The starting design is a 119-residue nanobody that lays its CDR3 loop across a helix and a neighbouring strand of its target, a DUF4314 domain-containing protein from the Vibrio harveyi group.

Target: MKIEGMPSQFKVNMVKNSFPEGTRIEMLSMQNDPDPIPTGTKGTVKSVDDMGTLLMSWDNGRTLGVCVLEGDEVKII

Starting nanobody: QVKLQESGGGLVQPGGSLRLSCASSVPIFIFDFMGWYRQAPGKQRELVAGISEGGGTDYADSVKGRFTISRDDAKNTVFLQMNSLTTEDTAVYYCNALALNVPPAKDYWGQGTQVTVSS

The two are predicted to dock like this:
């Protein structure tokens, strides 16, 4: 993991503050995964890691994380 | 569609100053974060300066005291004032905006503007 390519802690903290545990979200776009969460799928945020990844419990049973800082798009519902 | 357009880059001598602008096609209050990243040849992209919707700022250690980020919500523009430039500031500078609380929650990037500090 290259330190200079890491998201800033400032920006990661903003993601953490916007997506507390229990936040409900809807997937809008996931372009960089071979098996993306389908658009319209709803889920619950479990936590946000130190890379800014949303750790998820999707309503369809999947757990694939969301990287809003790497091009994934969601909305809070 | 959100578009970010950088301007103000160019060639400057060491010790000189430049002011970068990033104009947004949408009101900037929708972004939780706006900021500037830079990438020098052969190096990873790094944060230079960021400003939150609430006005909090963050700077890379290498630019503190020399660079100032500011925002003008009426003009939908974020600025980077760069003073006391050195050759180590030479890079492509990218505008970045992050929307989290206004759909879609998404990270946006400009095309970049070249800053070259050379004698």
């Amino acid at each position: 993991m290259k330190i200079e390519g890491m998201p800033s802690q400032f920006k990661v903290n903003m993601v953490k503050n916007s997506f507390p545990e229990g936040t409900r979200i809807e997937m809008l776009s996931m372009q960089n995964d071979p098996d993306p969460i389908p658009t319209g799928t709803k889920g619950t945020v479990k936590s946000v890691d130190d890379m800014g990844t949303l750790l998820m419990s999707w309503d369809n049973g999947r757990t694939l994380g969301v990287c809003v800082l790497e091009g994934d798009e969601v909305k809070i519902i | 569609q959100v578009k970010l357009q950088e301007s103000g880059g160019g060639l400057v001598q060491p010790g000189g100053s430049l002011r970068l602008s990033c104009a947004s096609s949408v009101p900037i209050f929708i972004f939780d974060f706006m900021g500037w990243y830079r990438q020098a040849p052969g190096k990873q992209r790094e944060l230079v300066a960021g400003i939150s919707e609430g006005g909090g700022t963050d700077y890379a250690d290498s630019v503190k005291g020399r660079f100032t980020i500011s925002r003008d919500d009426a003009k939908n523009t974020v600025f980077l004032q760069m003073n006391s430039l050195t050759t180590e500031d030479t890079a492509v500078y990218y505008c970045n905006a992050l929307a989290l609380n206004v759909p879609p929650a998404k990270d946006y990037w400009g095309q970049g503007t070249q800053v070259t500090v050379s004698s």

Numbering runs sequentially along each chain, without an antibody scheme. Nanobody residues Phe33, Tyr37, Asn96, Leu98 and Asp107 surround Lys11 on the target's helix, while the nanobody's Ala105 pairs its backbone with the strand. All structures and binding effects here are computed predictions, not experimental findings. Each variant is made from the best design so far, called the parent, and only improvements are carried forward.

Problem: Is binding preserved in the proline 103 to glutamate variant?

Solution: Yes, predicted binding is essentially preserved. Pro103 in CDR3 rests against target Lys75, and glutamate adds a salt bridge to that contact. Elsewhere, nanobody Gln44 loses touch with target Glu4. The parent stays.

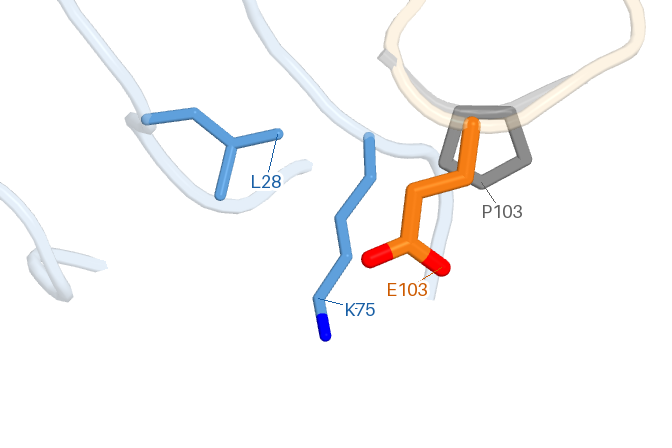
Proline 103 to glutamate, with the old side chain gray, the new one orange, and target Leu28 and Lys75 blue. Throughout, dashed lines are the polar contacts of just the one model drawn; a bond that most other predictions lack is treated as absent in the text.

Problem: Is asparagine 96 to tyrosine an improvement or a regression?

Solution: A predicted regression. Asn96 in CDR3 hydrogen-bonds to target Lys11, whereas the variant cannot be placed reliably on the target. An aromatic ring may be too bulky here.

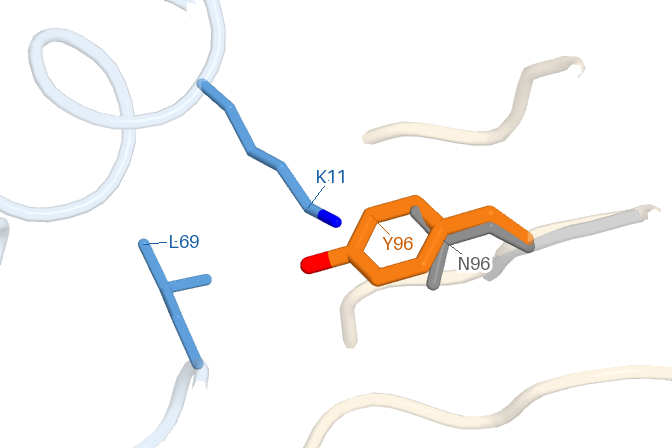
Asparagine 96 to tyrosine, overlaid on the parent's pose, with target Lys11 and Leu69.

Problem: What happens to affinity with glycine 50 to tryptophan plus aspartate 58 to valine?

Solution: Predicted affinity falls. In CDR2, Gly50 grazes target Phe10 and Asp58 lies against it. The variant's binding mode is uncertain, and neither substitution can be blamed alone.

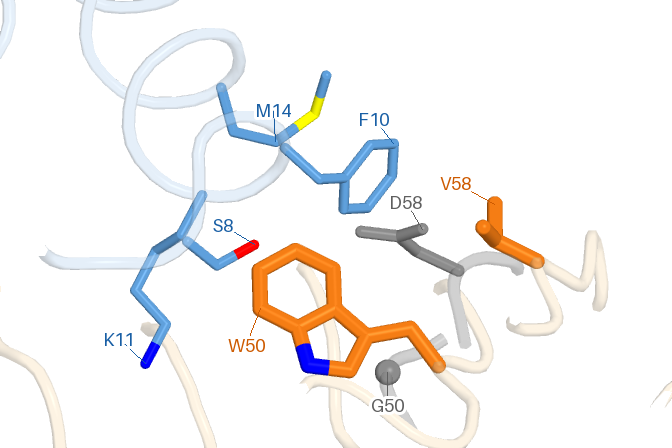
Glycine 50 to tryptophan and aspartate 58 to valine, with target Ser8, Phe10, Lys11 and Met14.

Problem: What happens to binding when the nanobody carries aspartate 107 to tyrosine?

Solution: Binding is expected to deteriorate. Asp107 forms a salt bridge with target Lys11 and touches target Leu69. Tyrosine yields no dependable pose, plausibly because the lysine loses its charged partner.

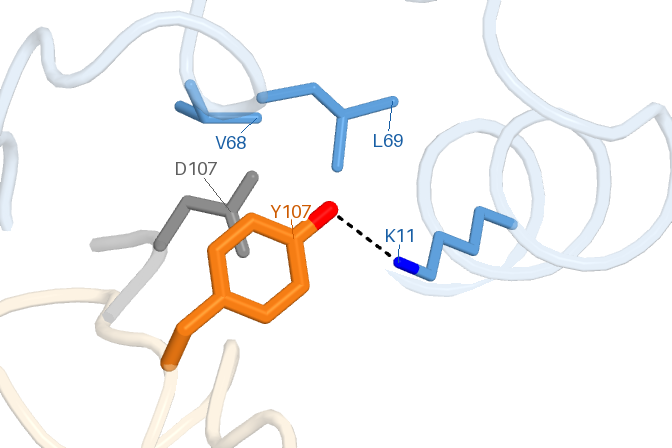
Aspartate 107 to tyrosine, with target Lys11, Val68 and Leu69.

Problem: In what direction, if any, would aspartate 58 to isoleucine plus leucine 98 to proline move binding?

Solution: Downward, by prediction. Asp58 contacts target Phe10, and Leu98 contacts target Lys11 and Leu69. Proline might distort CDR3, but the variant's placement is unclear and the two effects cannot be separated.

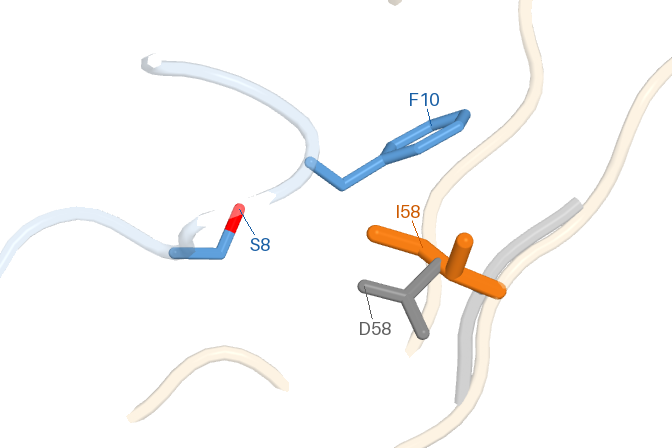
Aspartate 58 to isoleucine, overlaid on the parent's pose, with target Ser8 and Phe10.

Problem: Is binding preserved in the leucine 98 to threonine variant?

Solution: No, predicted binding is reduced, and no trustworthy complex emerges. Shorter and more polar, threonine may be unable to replace leucine's packing against target Leu69 and the hydrocarbon stem of Lys11.

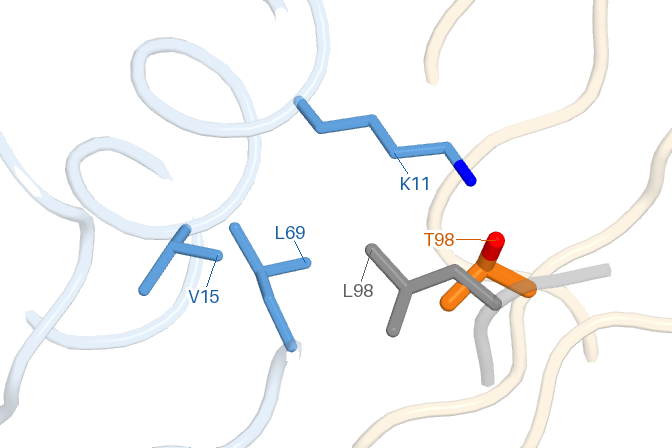
Leucine 98 to threonine, with target Lys11, Val15 and Leu69.

Problem: Is leucine 98 to isoleucine an improvement or a regression?

Solution: A computed regression, again with an uncertain pose. Isoleucine keeps leucine's size and greasiness but, like threonine, branches next to the backbone. This suggests that shape matters beside target Lys11 and Leu69.

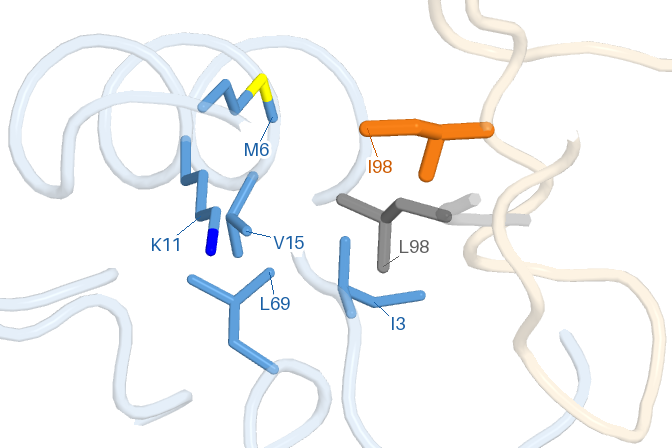
Leucine 98 to isoleucine, with target Ile3, Met6, Lys11, Val15 and Leu69.

Problem: What happens to affinity when alanine 105 to leucine is introduced?

Solution: Modelled affinity falls. Ala105 sits against target Val74, their backbones joined by a hydrogen bond. The variant has no reliable placement, perhaps because leucine is too large for that close approach.

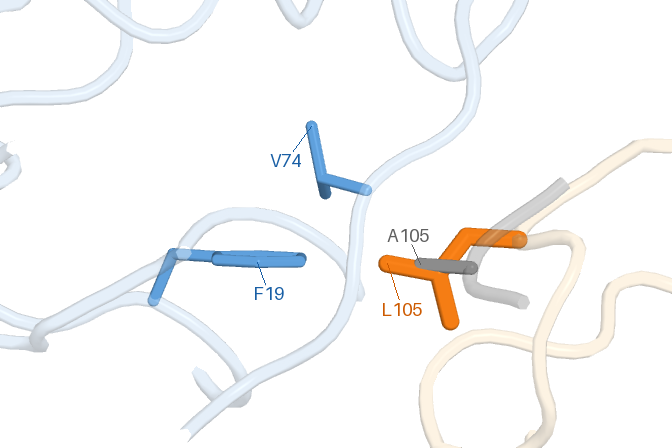
Alanine 105 to leucine, with target Phe19 and Val74.

Problem: What happens to binding with proline 104 to glycine?

Solution: It is predicted to deteriorate. Pro104 only brushes target Leu28, Glu73 and Val74, so contacts explain little, and the variant's pose is unresolved. Proline's rigidity may help shape the loop.

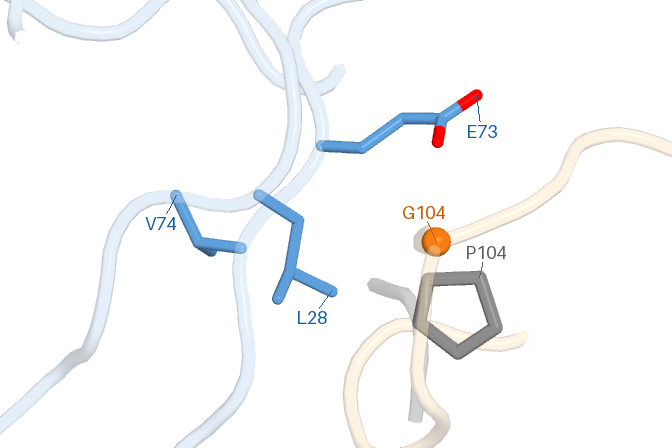
Proline 104 to glycine, with target Leu28, Glu73 and Val74.

Problem: Which way, if any, would phenylalanine 29 to serine plus phenylalanine 33 to serine move binding?

Solution: Sharply upward in the prediction, making this CDR1 variant the parent. Position 29 has no lasting target contact before or after. Ser33 keeps phenylalanine's contacts with target Phe10 and Met14 but drops Lys11.

Nanobody Tyr37 gains a hydrogen bond to target Ser8 and nanobody Ser52 reaches target Met14, while Asn96 loses its bond to target Lys11. Removing bulk may let the helix settle differently, though neither substitution can take sole credit.

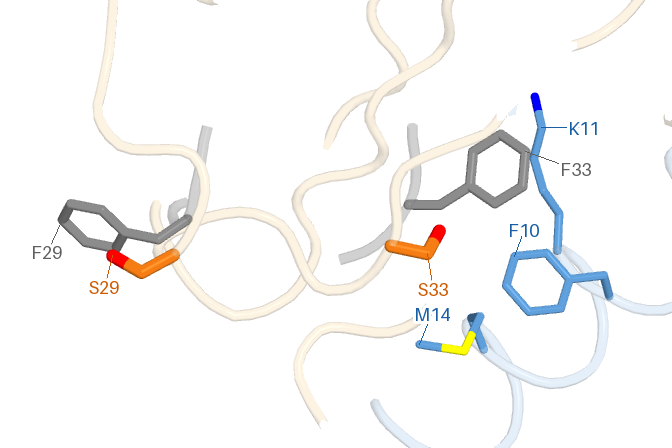
Phenylalanines 29 and 33 to serine, with target Phe10, Lys11 and Met14.

Problem: Is binding preserved in the aspartate 58 to glutamate variant?

Solution: Yes, computed binding is about the same. The longer acid still leans on target Phe10, and nanobody Leu98 picks up target Met14 without evident benefit. The parent keeps aspartate.

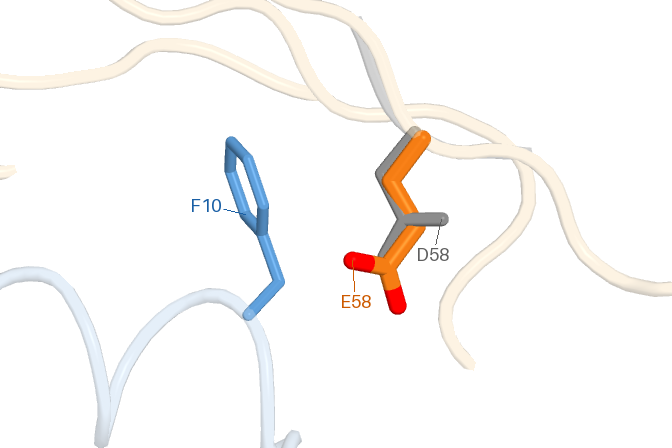
Aspartate 58 to glutamate, with target Phe10.

Problem: Is leucine 100 to threonine an improvement or a regression?

Solution: A large predicted regression. Leu100 covers target Met14, Val15, Ser18 and Phe19. Threonine keeps only the last two, adding a hydrogen bond to the serine. Nanobody Ser52 also loses target Met14, and Leu98 trades target Lys11 and Leu69 for Met14. One polar bond apparently cannot replace this hydrophobic packing.

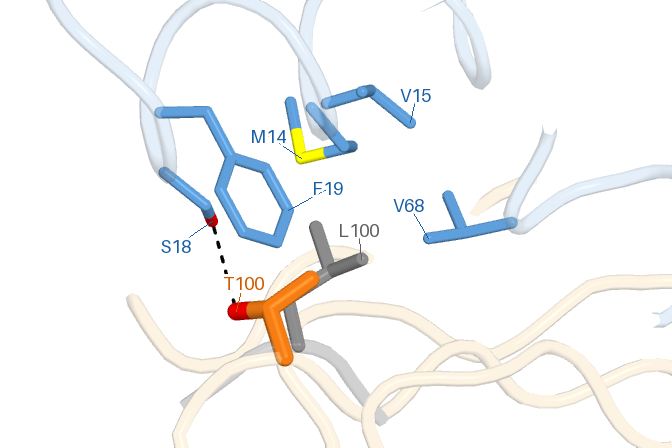
Leucine 100 to threonine, with target Met14, Val15, Ser18, Phe19 and Val68.

Problem: What happens to affinity when lysine 106 to histidine is introduced?

Solution: Predicted affinity rises, and this variant becomes the parent. Histidine stays against target Glu73, exchanging lysine's salt bridge for a hydrogen bond, and nanobody Ala105 gains contact with target Val68. A snugger fit may outweigh the lost charge pair.

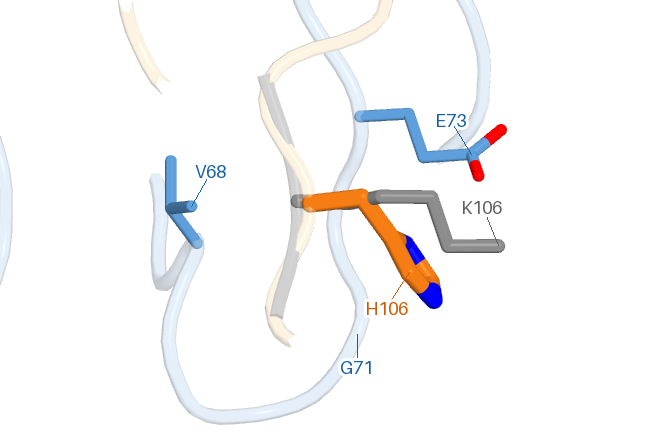
Lysine 106 to histidine, with target Val68, Gly71 and Glu73.

Problem: What happens to binding when the nanobody carries asparagine 96 to aspartate?

Solution: Binding is expected to improve greatly, and the substitution is kept. In the parent, Asn96 has regained its hydrogen bond to target Lys11. Aspartate packs there and forms a salt bridge, probably helping by adding complementary charge with almost no change in shape.

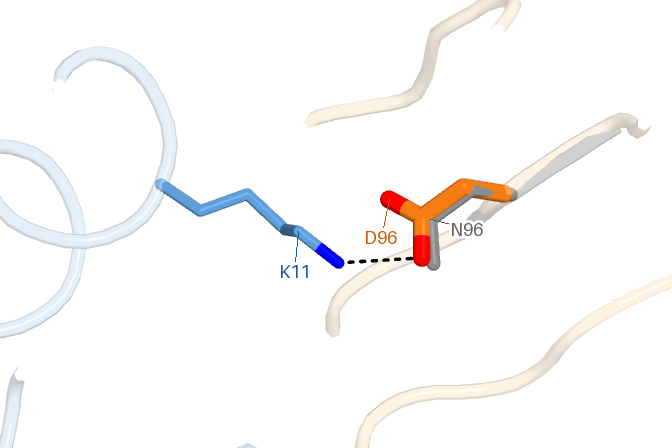
Asparagine 96 to aspartate, with target Lys11.

Problem: In what direction, if any, would proline 104 to lysine plus alanine 105 to threonine move binding?

Solution: Downward, as modelled. Lys104 adds a salt bridge to target Glu73, while Thr105 adds contact with target Phe19 and hydrogen bonds to the target backbone at Asp72 and Val74. However, nanobody Asn101 loses its hydrogen bond to target Ser18, and Pro103 and His106 lose their packing against target Lys75 and Glu73, respectively. Together the substitutions may unsettle the loop.

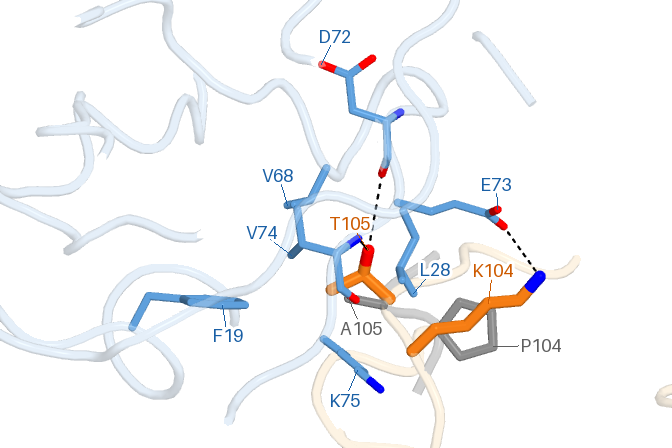
Proline 104 to lysine and alanine 105 to threonine, with target Phe19, Asp72, Glu73, Val74 and Lys75.

Problem: Is binding preserved in the aspartate 96 to glutamine variant?

Solution: No, predicted binding is greatly reduced, and no credible pose remains. Glutamine is longer and neutral, so it cannot reproduce the salt bridge to target Lys11, which likely explains the drop.

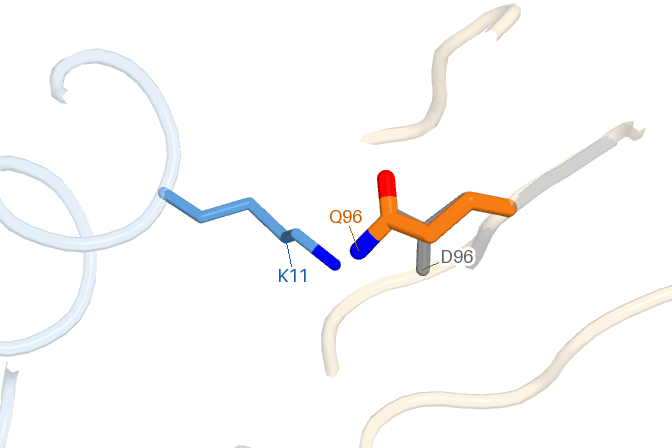
Aspartate 96 to glutamine, overlaid on the parent's pose, with target Lys11.

The best design combines phenylalanines 29 and 33 to serine, asparagine 96 to aspartate and lysine 106 to histidine. It is predicted to bind far better than the start, with a confidently modelled interface.

Final nanobody: QVKLQESGGGLVQPGGSLRLSCASSVPISIFDSMGWYRQAPGKQRELVAGISEGGGTDYADSVKGRFTISRDDAKNTVFLQMNSLTTEDTAVYYCDALALNVPPAHDYWGQGTQVTVSS

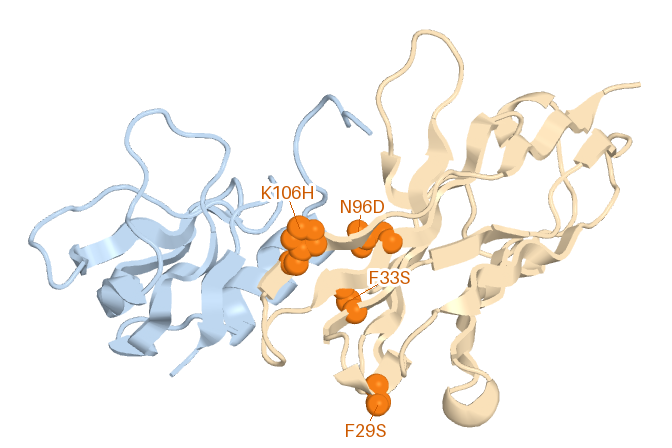
The final complex, with the target pale blue, the nanobody pale orange and the substituted side chains as orange spheres.

The predictions favor a binder that meets target Lys11 with aspartates at 96 and 107, flanked by Tyr37 and Leu98. They favor leucine at 100 over the helix's hydrophobic patch and, taken as a pair, serines at 29 and 33. Along the target's strand, they prefer rigid Pro104, small Ala105 for backbone pairing, and His106 against target Glu73.

They disfavor larger neutral residues at 96 and 107, threonine or isoleucine at 98, threonine at 100, glycine at 104 and bulk at 105. New polar bonds seem worthwhile only when the surrounding packing survives.